Mutating a minibinder against a MaoC-like domain-containing protein

The target is a MaoC-like domain-containing protein from Betaproteobacteria.

Target sequence: MLTDLLSAAPGTIIAQFSPLPSAPEDLVRYAQASGDSNPLHLDLEFARQAGFDNLVVHGMLNMAHLGRLLTEHFPAERIRSFSARFEGVVLVGQRVTYRASLAERTGDGFQLALEGLLLNGARVISGQAFVSAS

Starting binder: SITMRVNLSDEDVEEVKEQLMRAIAEGNAKKVLELLNELADSGDGAVDKEIDPKELTKLMNGEDIKRIEMTFERVDGKLPVTISFEFADEEDQ

Backbone model:
């Protein structure tokens, strides 16, 4: 897949993966590692009083998954930009598919469209990356 | 919002880029903050905007971040690294 970027059409999905849905214990581990101990992620009653049906998964984890897509498929020296917009909420138990697709090919490299999608098609994160050809 | 532009040597830019991408791929907000502090301390270029303690706290907690953008491309006469954060409550203004 990655070896075909030079000939791929815009819109071609070049990488994607769908990790197991987060469980509450995953959020506890992430809170300890990240320092983000907001009760929205850790206290079910708090999350429900805030209007959510379950614990809210940390928004930065969505960007982390997009970052993994990039670094697993491209050397860091070729990644020239990486941006993400946090657009929606992921709850414990929800599955997200993260994907990168070719948006544009230029003389210098490739503009990638990045996104994370719930099963119902709602986008929770969008982004862009530019990866140099060399 | 927080925006930093730092003039680093080519070697420093590549090392910082690798560490930032790894920290983000690991979801390690503490390491991202540590790298940003190192940039603020070690760069000899201008930091376009001082980090507001309230915005730093939001960054450390990961809450209300709307957008993150990092650029590592050389631009003639410009700083080689730009990192910016946008928080959701600033878009509501």
């Amino acid at each position: 897949m990655l070896t075909d970027l030079l000939s791929a059409a815009p819109g071609t999905i070049i990488a994607q993966f769908s990790p197991l849905p987060s469980a509450p214990e995953d959020l506890v581990r992430y809170a300890q590692a990240s320092g983000d101990s907001n009760p929205l992620h850790l206290d079910l009653e708090f999350a429900r009083q805030a209007g959510f049906d379950n614990l809210v998964v940390h928004g930065m984890l969505n960007m982390a998954h997009l970052g993994r897509l990039l670094t697993e498929h491209f050397p860091a020296e070729r990644i020239r930009s990486f941006s993400a917009r946090f657009e929606g909420v992921v709850l414990v138990g929800q599955r997200v598919t993260y994907r990168a697709s070719l948006a544009e090919r230029t003389g210098d490299g490739f503009q990638l469209a990045l996104e994370g999608l719930l099963l119902n098609g709602a986008r929770v994160i969008s982004g862009q990356a530019f990866v140099s050809a060399s | 919002s927080i925006t930093m532009r730092v003039n680093l040597s080519d070697e420093d830019v590549e090392e910082v880029k690798e560490q930032l991408m790894r920290a983000i791929a690991e979801g390690n907000a503490k390491k991202v903050l540590e790298l940003l502090n190192e940039l603020a301390d070690s760069g000899d270029g201008a930091v376009d905007k001082e980090i507001d303690p309230k915005e730093l706290t939001k960054l450390m907690n990961g809450e209300d971040i709307k957008r993150i953008e990092m650029t590592f491309e050389r631009v003639d006469g410009k700083l080689p690294v730009t990192i910016s954060f946008e928080f959701a409550d600033e878009e509501d203004q």

All structures and binding outcomes here are computer predictions, not measurements.

Step 1. The R67M variant is compared with the starting design, and its predicted binding is equivalent. Arg67, on binder strand 3, lies near the like charge of target Arg85, whereas methionine packs against that residue. Removing the possible repulsion apparently gains little, so the starting design remains the current lead.

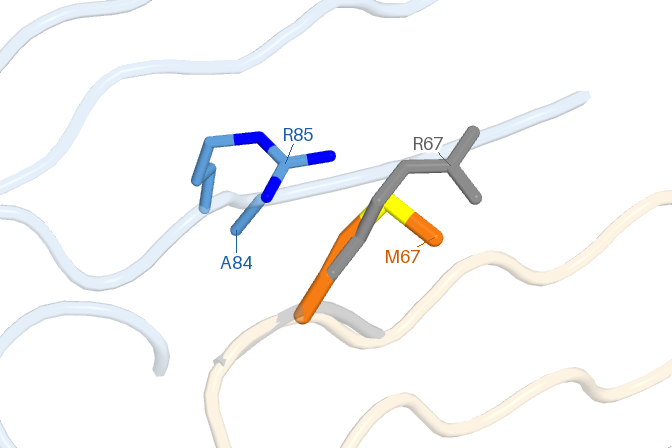
R67M beside target Ala84 and Arg85, with the old side chain gray, the new one orange and target residues blue. Each close-up shows one of several predicted models, with close polar atoms joined by dashes; the text goes by what most predictions agree on, which may be fewer bonds.

Step 2. Together, E26I and G27N decrease the binder's predicted affinity. The variant has no reliable docked position. In the current lead, Glu26 makes no persistent contact, while the backbone of Gly27, just after helix 1, hydrogen-bonds to target Tyr30. That loop may need glycine's flexibility, but the two effects cannot be separated. Both mutations are dropped.

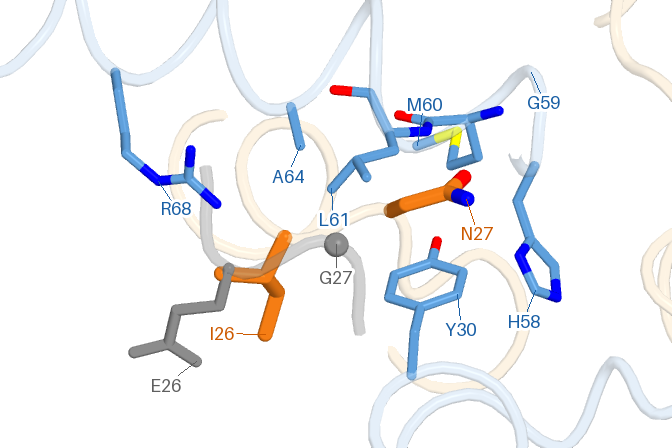
E26I and G27N, overlaid on the earlier design's pose, near target Tyr30, Met60, Ala64 and Arg68.

Step 3. The binder with A25T is predicted to outbind the current lead. Ala25, on helix 1, rests against target Arg68. Threonine keeps that contact, reaches target Gly67 and adds a backbone hydrogen bond to Arg68. A slightly larger side chain probably fills the space against this target helix better. A25T is carried forward.

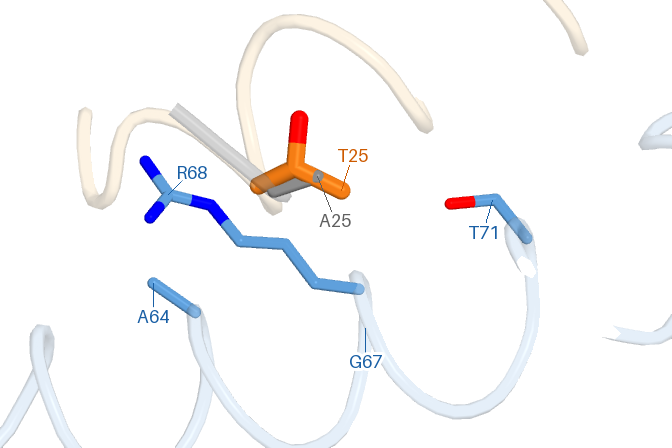
A25T beside target Ala64, Gly67, Arg68 and Thr71.

Step 4. Combining K30Y and I68S sharply reduces modelled binding, and the model cannot place the variant with confidence. Lys30, on helix 2, only grazes the target, but Ile68, on strand 3, sits against target Met60, Met63 and Phe86. A small polar serine would leave that hydrophobic patch poorly covered, although Tyr30 on the binder may also contribute. Neither is kept.

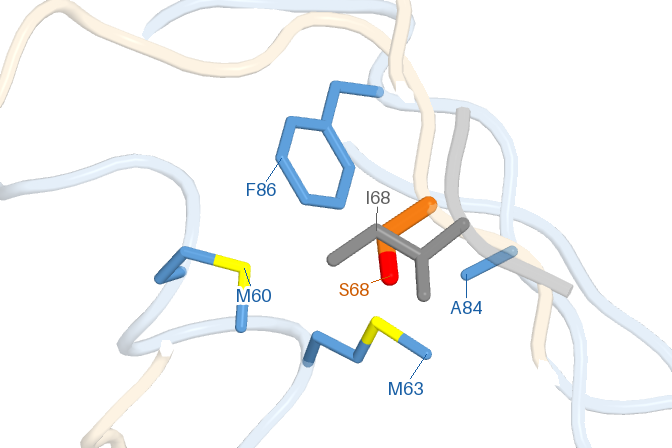
I68S among target Met60, Met63, Ala84 and Phe86.

Step 5. With F72A in place, predicted binding is much weaker, with no dependable pose. Binder Phe72 lies against target Arg80 and pairs with it through a backbone hydrogen bond. Alanine could still make that bond, which suggests that the ring matters, for packing or for holding strand 3 in position. Phe72 stays.

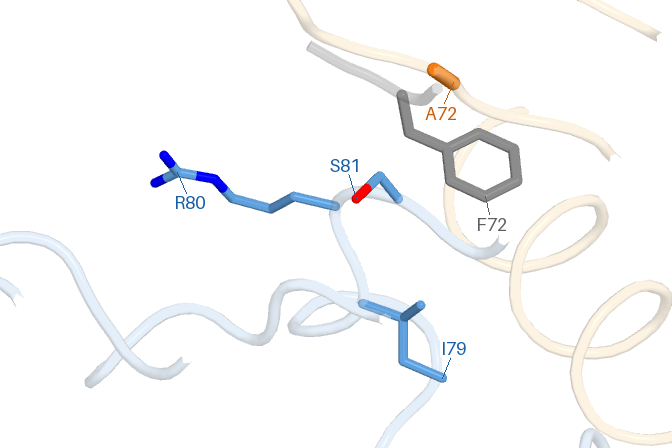
F72A, overlaid on the earlier design's pose, near target Ile79, Arg80 and Ser81.

Step 6. The mutation is M21Q, and the binder's predicted hold is far looser. No convincing complex emerges. Met21 reaches from helix 1 to target Thr71, Ile79 and Phe82. Glutamine is similar in length, but its polar amide is probably costly to bury in this largely nonpolar site. Met21 stays.

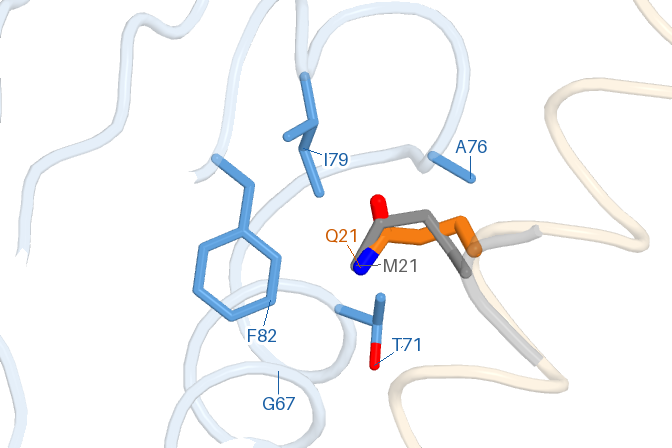
M21Q among target Thr71, Ala76, Ile79 and Phe82.

Step 7. Compared with the current lead, the I68F variant is predicted to bind far better. Like isoleucine, Phe68 touches target Met63 and keeps the backbone bond to target Ala84, but it trades Met60 and Phe86 for Phe82. Binder Met21 meanwhile exchanges target Phe82 for Ala76. The larger ring seems to fit this hydrophobic patch more snugly. I68F is carried forward.

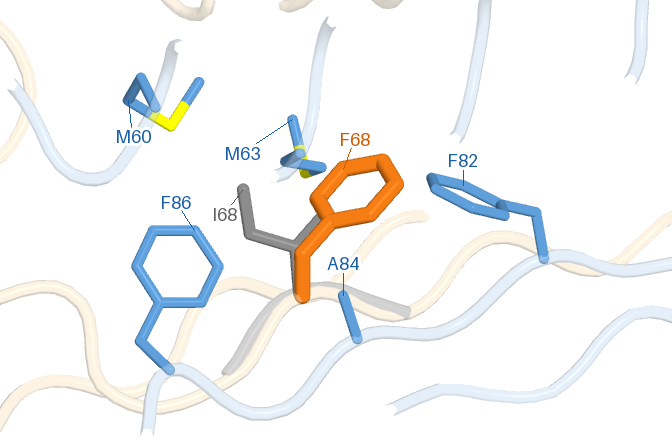
I68F among target Met60, Met63, Phe82, Ala84 and Phe86.

Step 8. The E26L mutation decreases predicted affinity. At this helix 1 position, glutamate and leucine both merely brush target Tyr30 and Ala64, so the contacts do not explain the loss. Glu26 is retained.

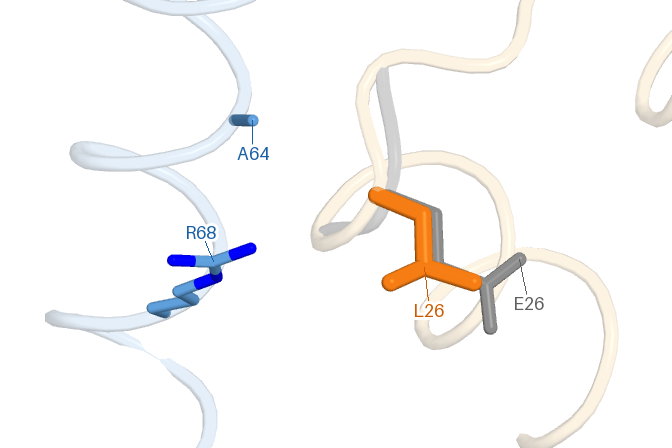
E26L near target Ala64 and Arg68.

Step 9. The binder with R67Y and T71E is expected to outbind the current lead. Tyr67 replaces the like-charge pairing with target Arg85 by packing along target Ser83, Ala84 and Arg85. Glu71 touches target Ser81, as threonine did, and binder Lys30 gains a hydrogen bond to the backbone of target Ser34. Since methionine at 67 made no difference, the ring's broader coverage is a likelier benefit than charge removal alone, but neither mutation is tested separately. Both are carried forward.

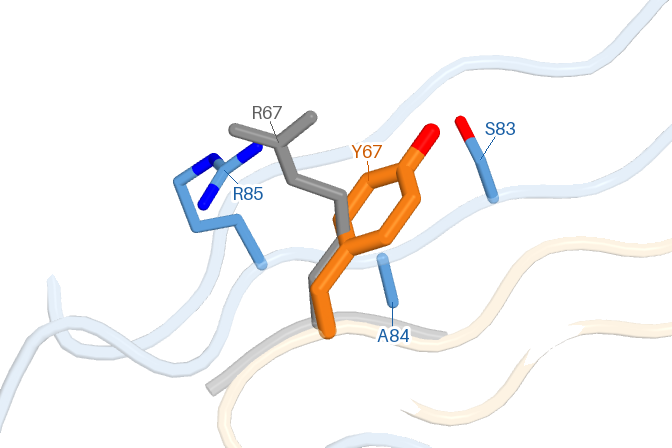
R67Y beside target Ser83, Ala84 and Arg85.

Step 10. Relative to the current lead, I65L reduces modelled binding. Ile65, in the loop before strand 3, contacts target Met60 and Phe86, while leucine keeps only Phe86. Binder Glu14 and Lys17 also lose packing against the target, though other contacts appear. Isoleucine's branching near the backbone may be what lets it meet both residues. Ile65 stays.

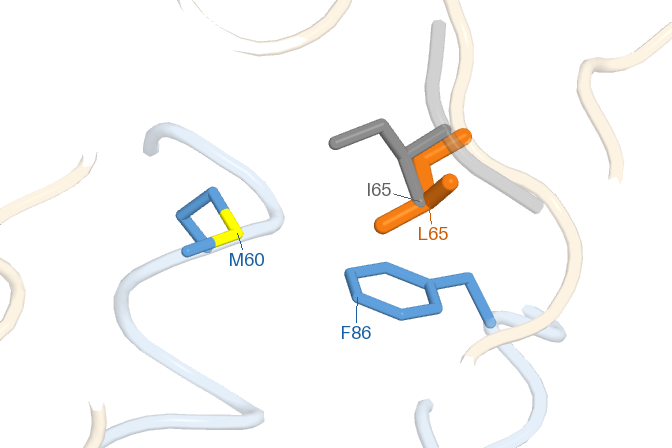
I65L beside target Met60 and Phe86.

Step 11. With F68M and E69I in place, predicted binding is much weaker. Binder Met68 touches target Met60 and Met63 but misses Phe82, which the ring reached. Ile69 lies against target Ser83, just as glutamate did. Losing the ring is the likelier cause, given step 7, although E69I may share the cost. Both are dropped.

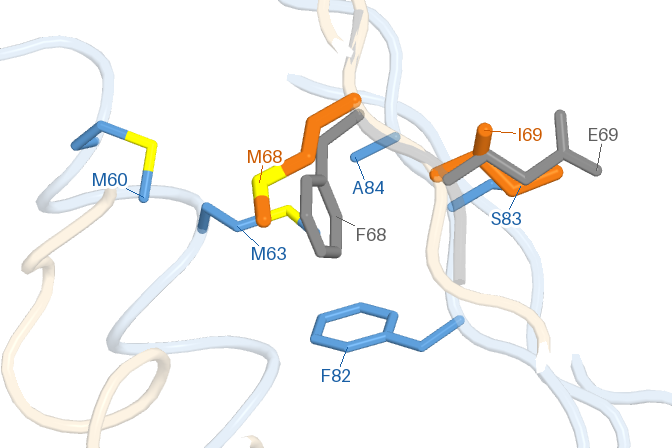
F68M and E69I near target Met60, Met63, Phe82, Ser83 and Ala84.

Step 12. The mutations are V32I and Q93N, and the predicted hold is tighter. Neither position, one in helix 2 and the other at the C-terminus, steadily touches the target before or after. Binder Met70 gains contact with target Ser81, while binder Lys17 and Lys30 each lose a hydrogen bond. These shifts do not clearly explain the gain, which may be indirect. Both mutations are carried forward.

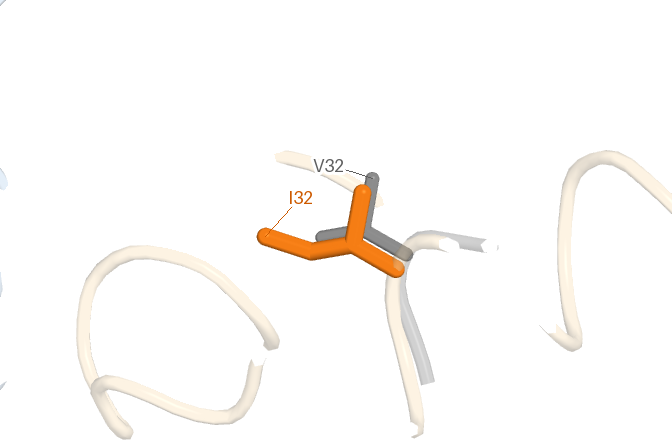
V32I, with no target residue close enough to be drawn.

Step 13. I65L is tried again, on the updated lead, and its predicted binding is far worse. Leucine once more holds target Phe86 but loses Met60, and binder Met70 loses its contact with target Ser81. The repeat suggests that shape matters here, beyond size and hydrophobicity. Ile65 stays.

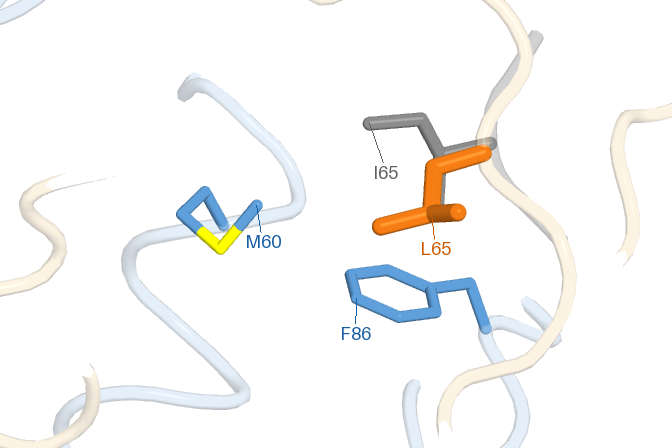
I65L next to target Met60 and Phe86.

Step 14. Together, N61A and I65L greatly decrease predicted affinity. Ala61, on helix 3, settles against target Asp36, which asparagine scarcely reached, and binder Glu63 gains a hydrogen bond to target Asn38. Leu65 still misses target Met60. I65L alone causes a large loss on this lead, and the new contacts evidently fail to rescue it. Neither mutation is kept.

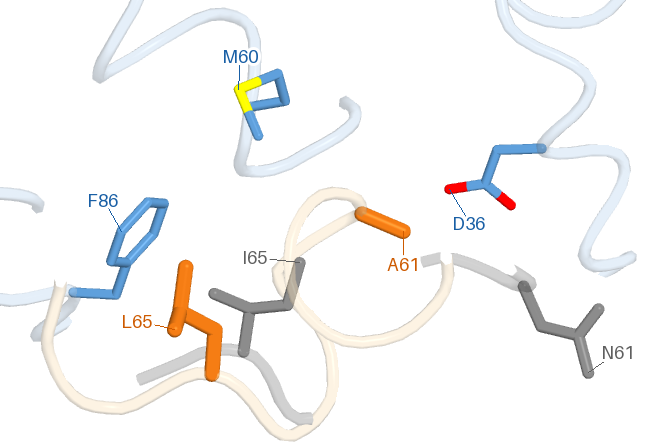
N61A and I65L near target Asp36, Met60 and Phe86.

Step 15. The binder with F72L is predicted to underperform the current lead. Leucine preserves the backbone bond to target Arg80 but no longer packs against it. Taken with F72A, this suggests that a smaller aliphatic side chain cannot replace the ring's broad contact with the arginine. Phe72 stays.

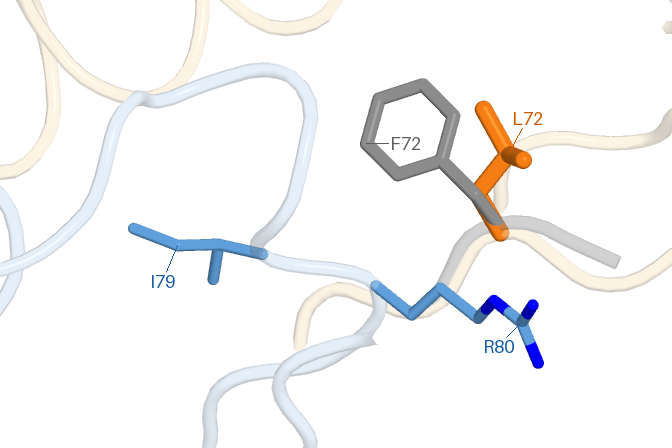
F72L beside target Ile79 and Arg80.

Step 16. The K17M mutation reduces modelled binding. Lys17, on helix 1, lies against target Ala76 and Glu77 and hydrogen-bonds to the Glu77 backbone. Methionine keeps the packing but has no amine to donate that bond, which probably accounts for the loss. Lys17 stays.

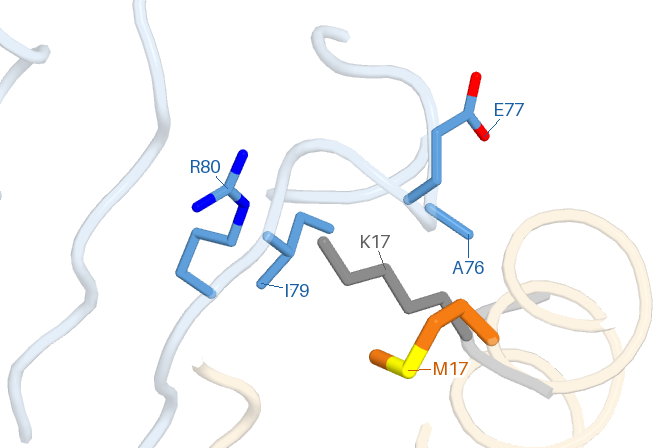
K17M near target Ala76, Glu77, Ile79 and Arg80.

Step 17. With S9T and E26Q in place, predicted binding is about the same. Binder position 9, in a loop, has no lasting target contact either way, and Gln26 skims target Tyr30 and Ala64 as glutamate did. These conservative mutations seem to be tolerated, but the current lead is unchanged.

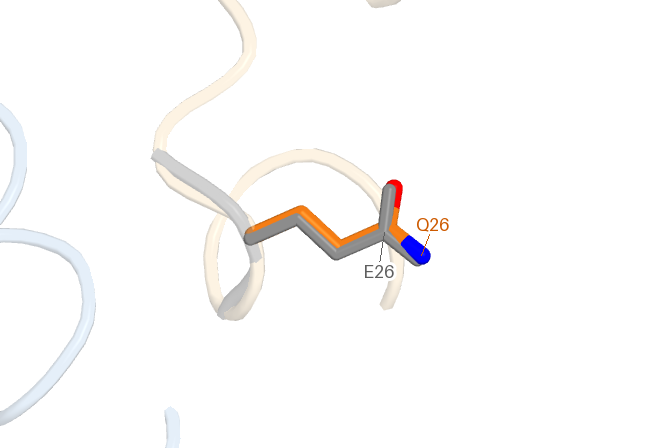
E26Q, with no target residue close enough to be drawn.

Step 18. The mutation is E18R, and the predicted hold is looser. Glu18, on helix 1, has only slight contact with target Ala76, while arginine packs against target Glu77 and forms a salt bridge with it. The contacts look favorable and do not explain the loss. Glu18 is retained.

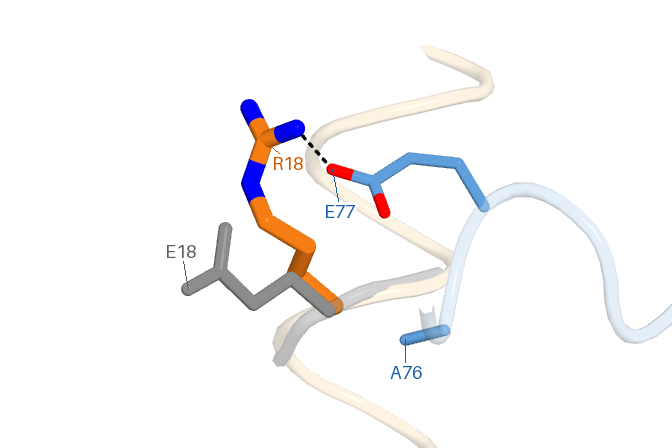
E18R beside target Ala76 and Glu77.

The best design is the one from step 12, carrying A25T, V32I, R67Y, I68F, T71E and Q93N. It is predicted to bind far better than the starting design, with a confidently modelled interface.

Final binder: SITMRVNLSDEDVEEVKEQLMRAITEGNAKKILELLNELADSGDGAVDKEIDPKELTKLMNGEDIKYFEMEFERVDGKLPVTISFEFADEEDN

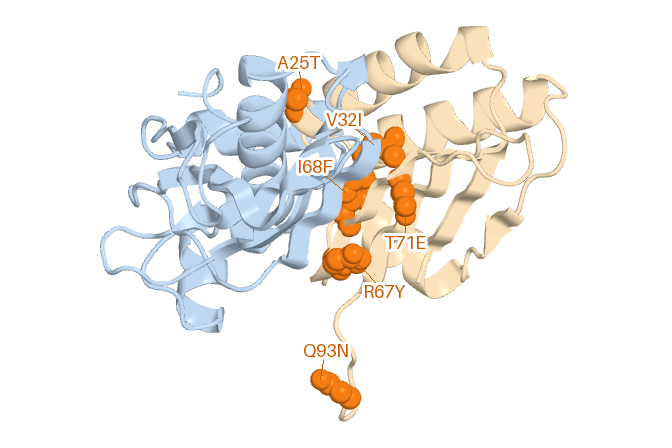
The final complex, with the target pale blue, the binder pale orange and the side chains that differ from the start as orange spheres.

The predictions favor a binder that pairs a strand with the target's Arg80 to Phe86 strand, through backbone bonds from binder positions 66, 68, 70 and 72. Along that strand they favor phenylalanine at 68, against target Met63 and Phe82, and phenylalanine at 72, against target Arg80. Tyrosine at 67 covers target Ser83 to Arg85, though its benefit is seen only alongside Glu71. Just before the strand, binder Ile65 spans target Met60 and Phe86.

On binder helix 1, they favor a hydrogen-bond donor, lysine, at 17 for the target's Glu77 backbone, nonpolar methionine at 21 against target Thr71, Ala76 and Ile79, and threonine at 25 against target Gly67 and Arg68. Gly27 is best left in place, although it is only mutated as part of a pair.

The predictions argue against polar side chains at binder position 21 and probably 68, smaller replacements for either phenylalanine, and leucine at 26 or 65. Arginine at 18 also fares worse despite its salt bridge, so an added contact does not by itself mean stronger predicted binding.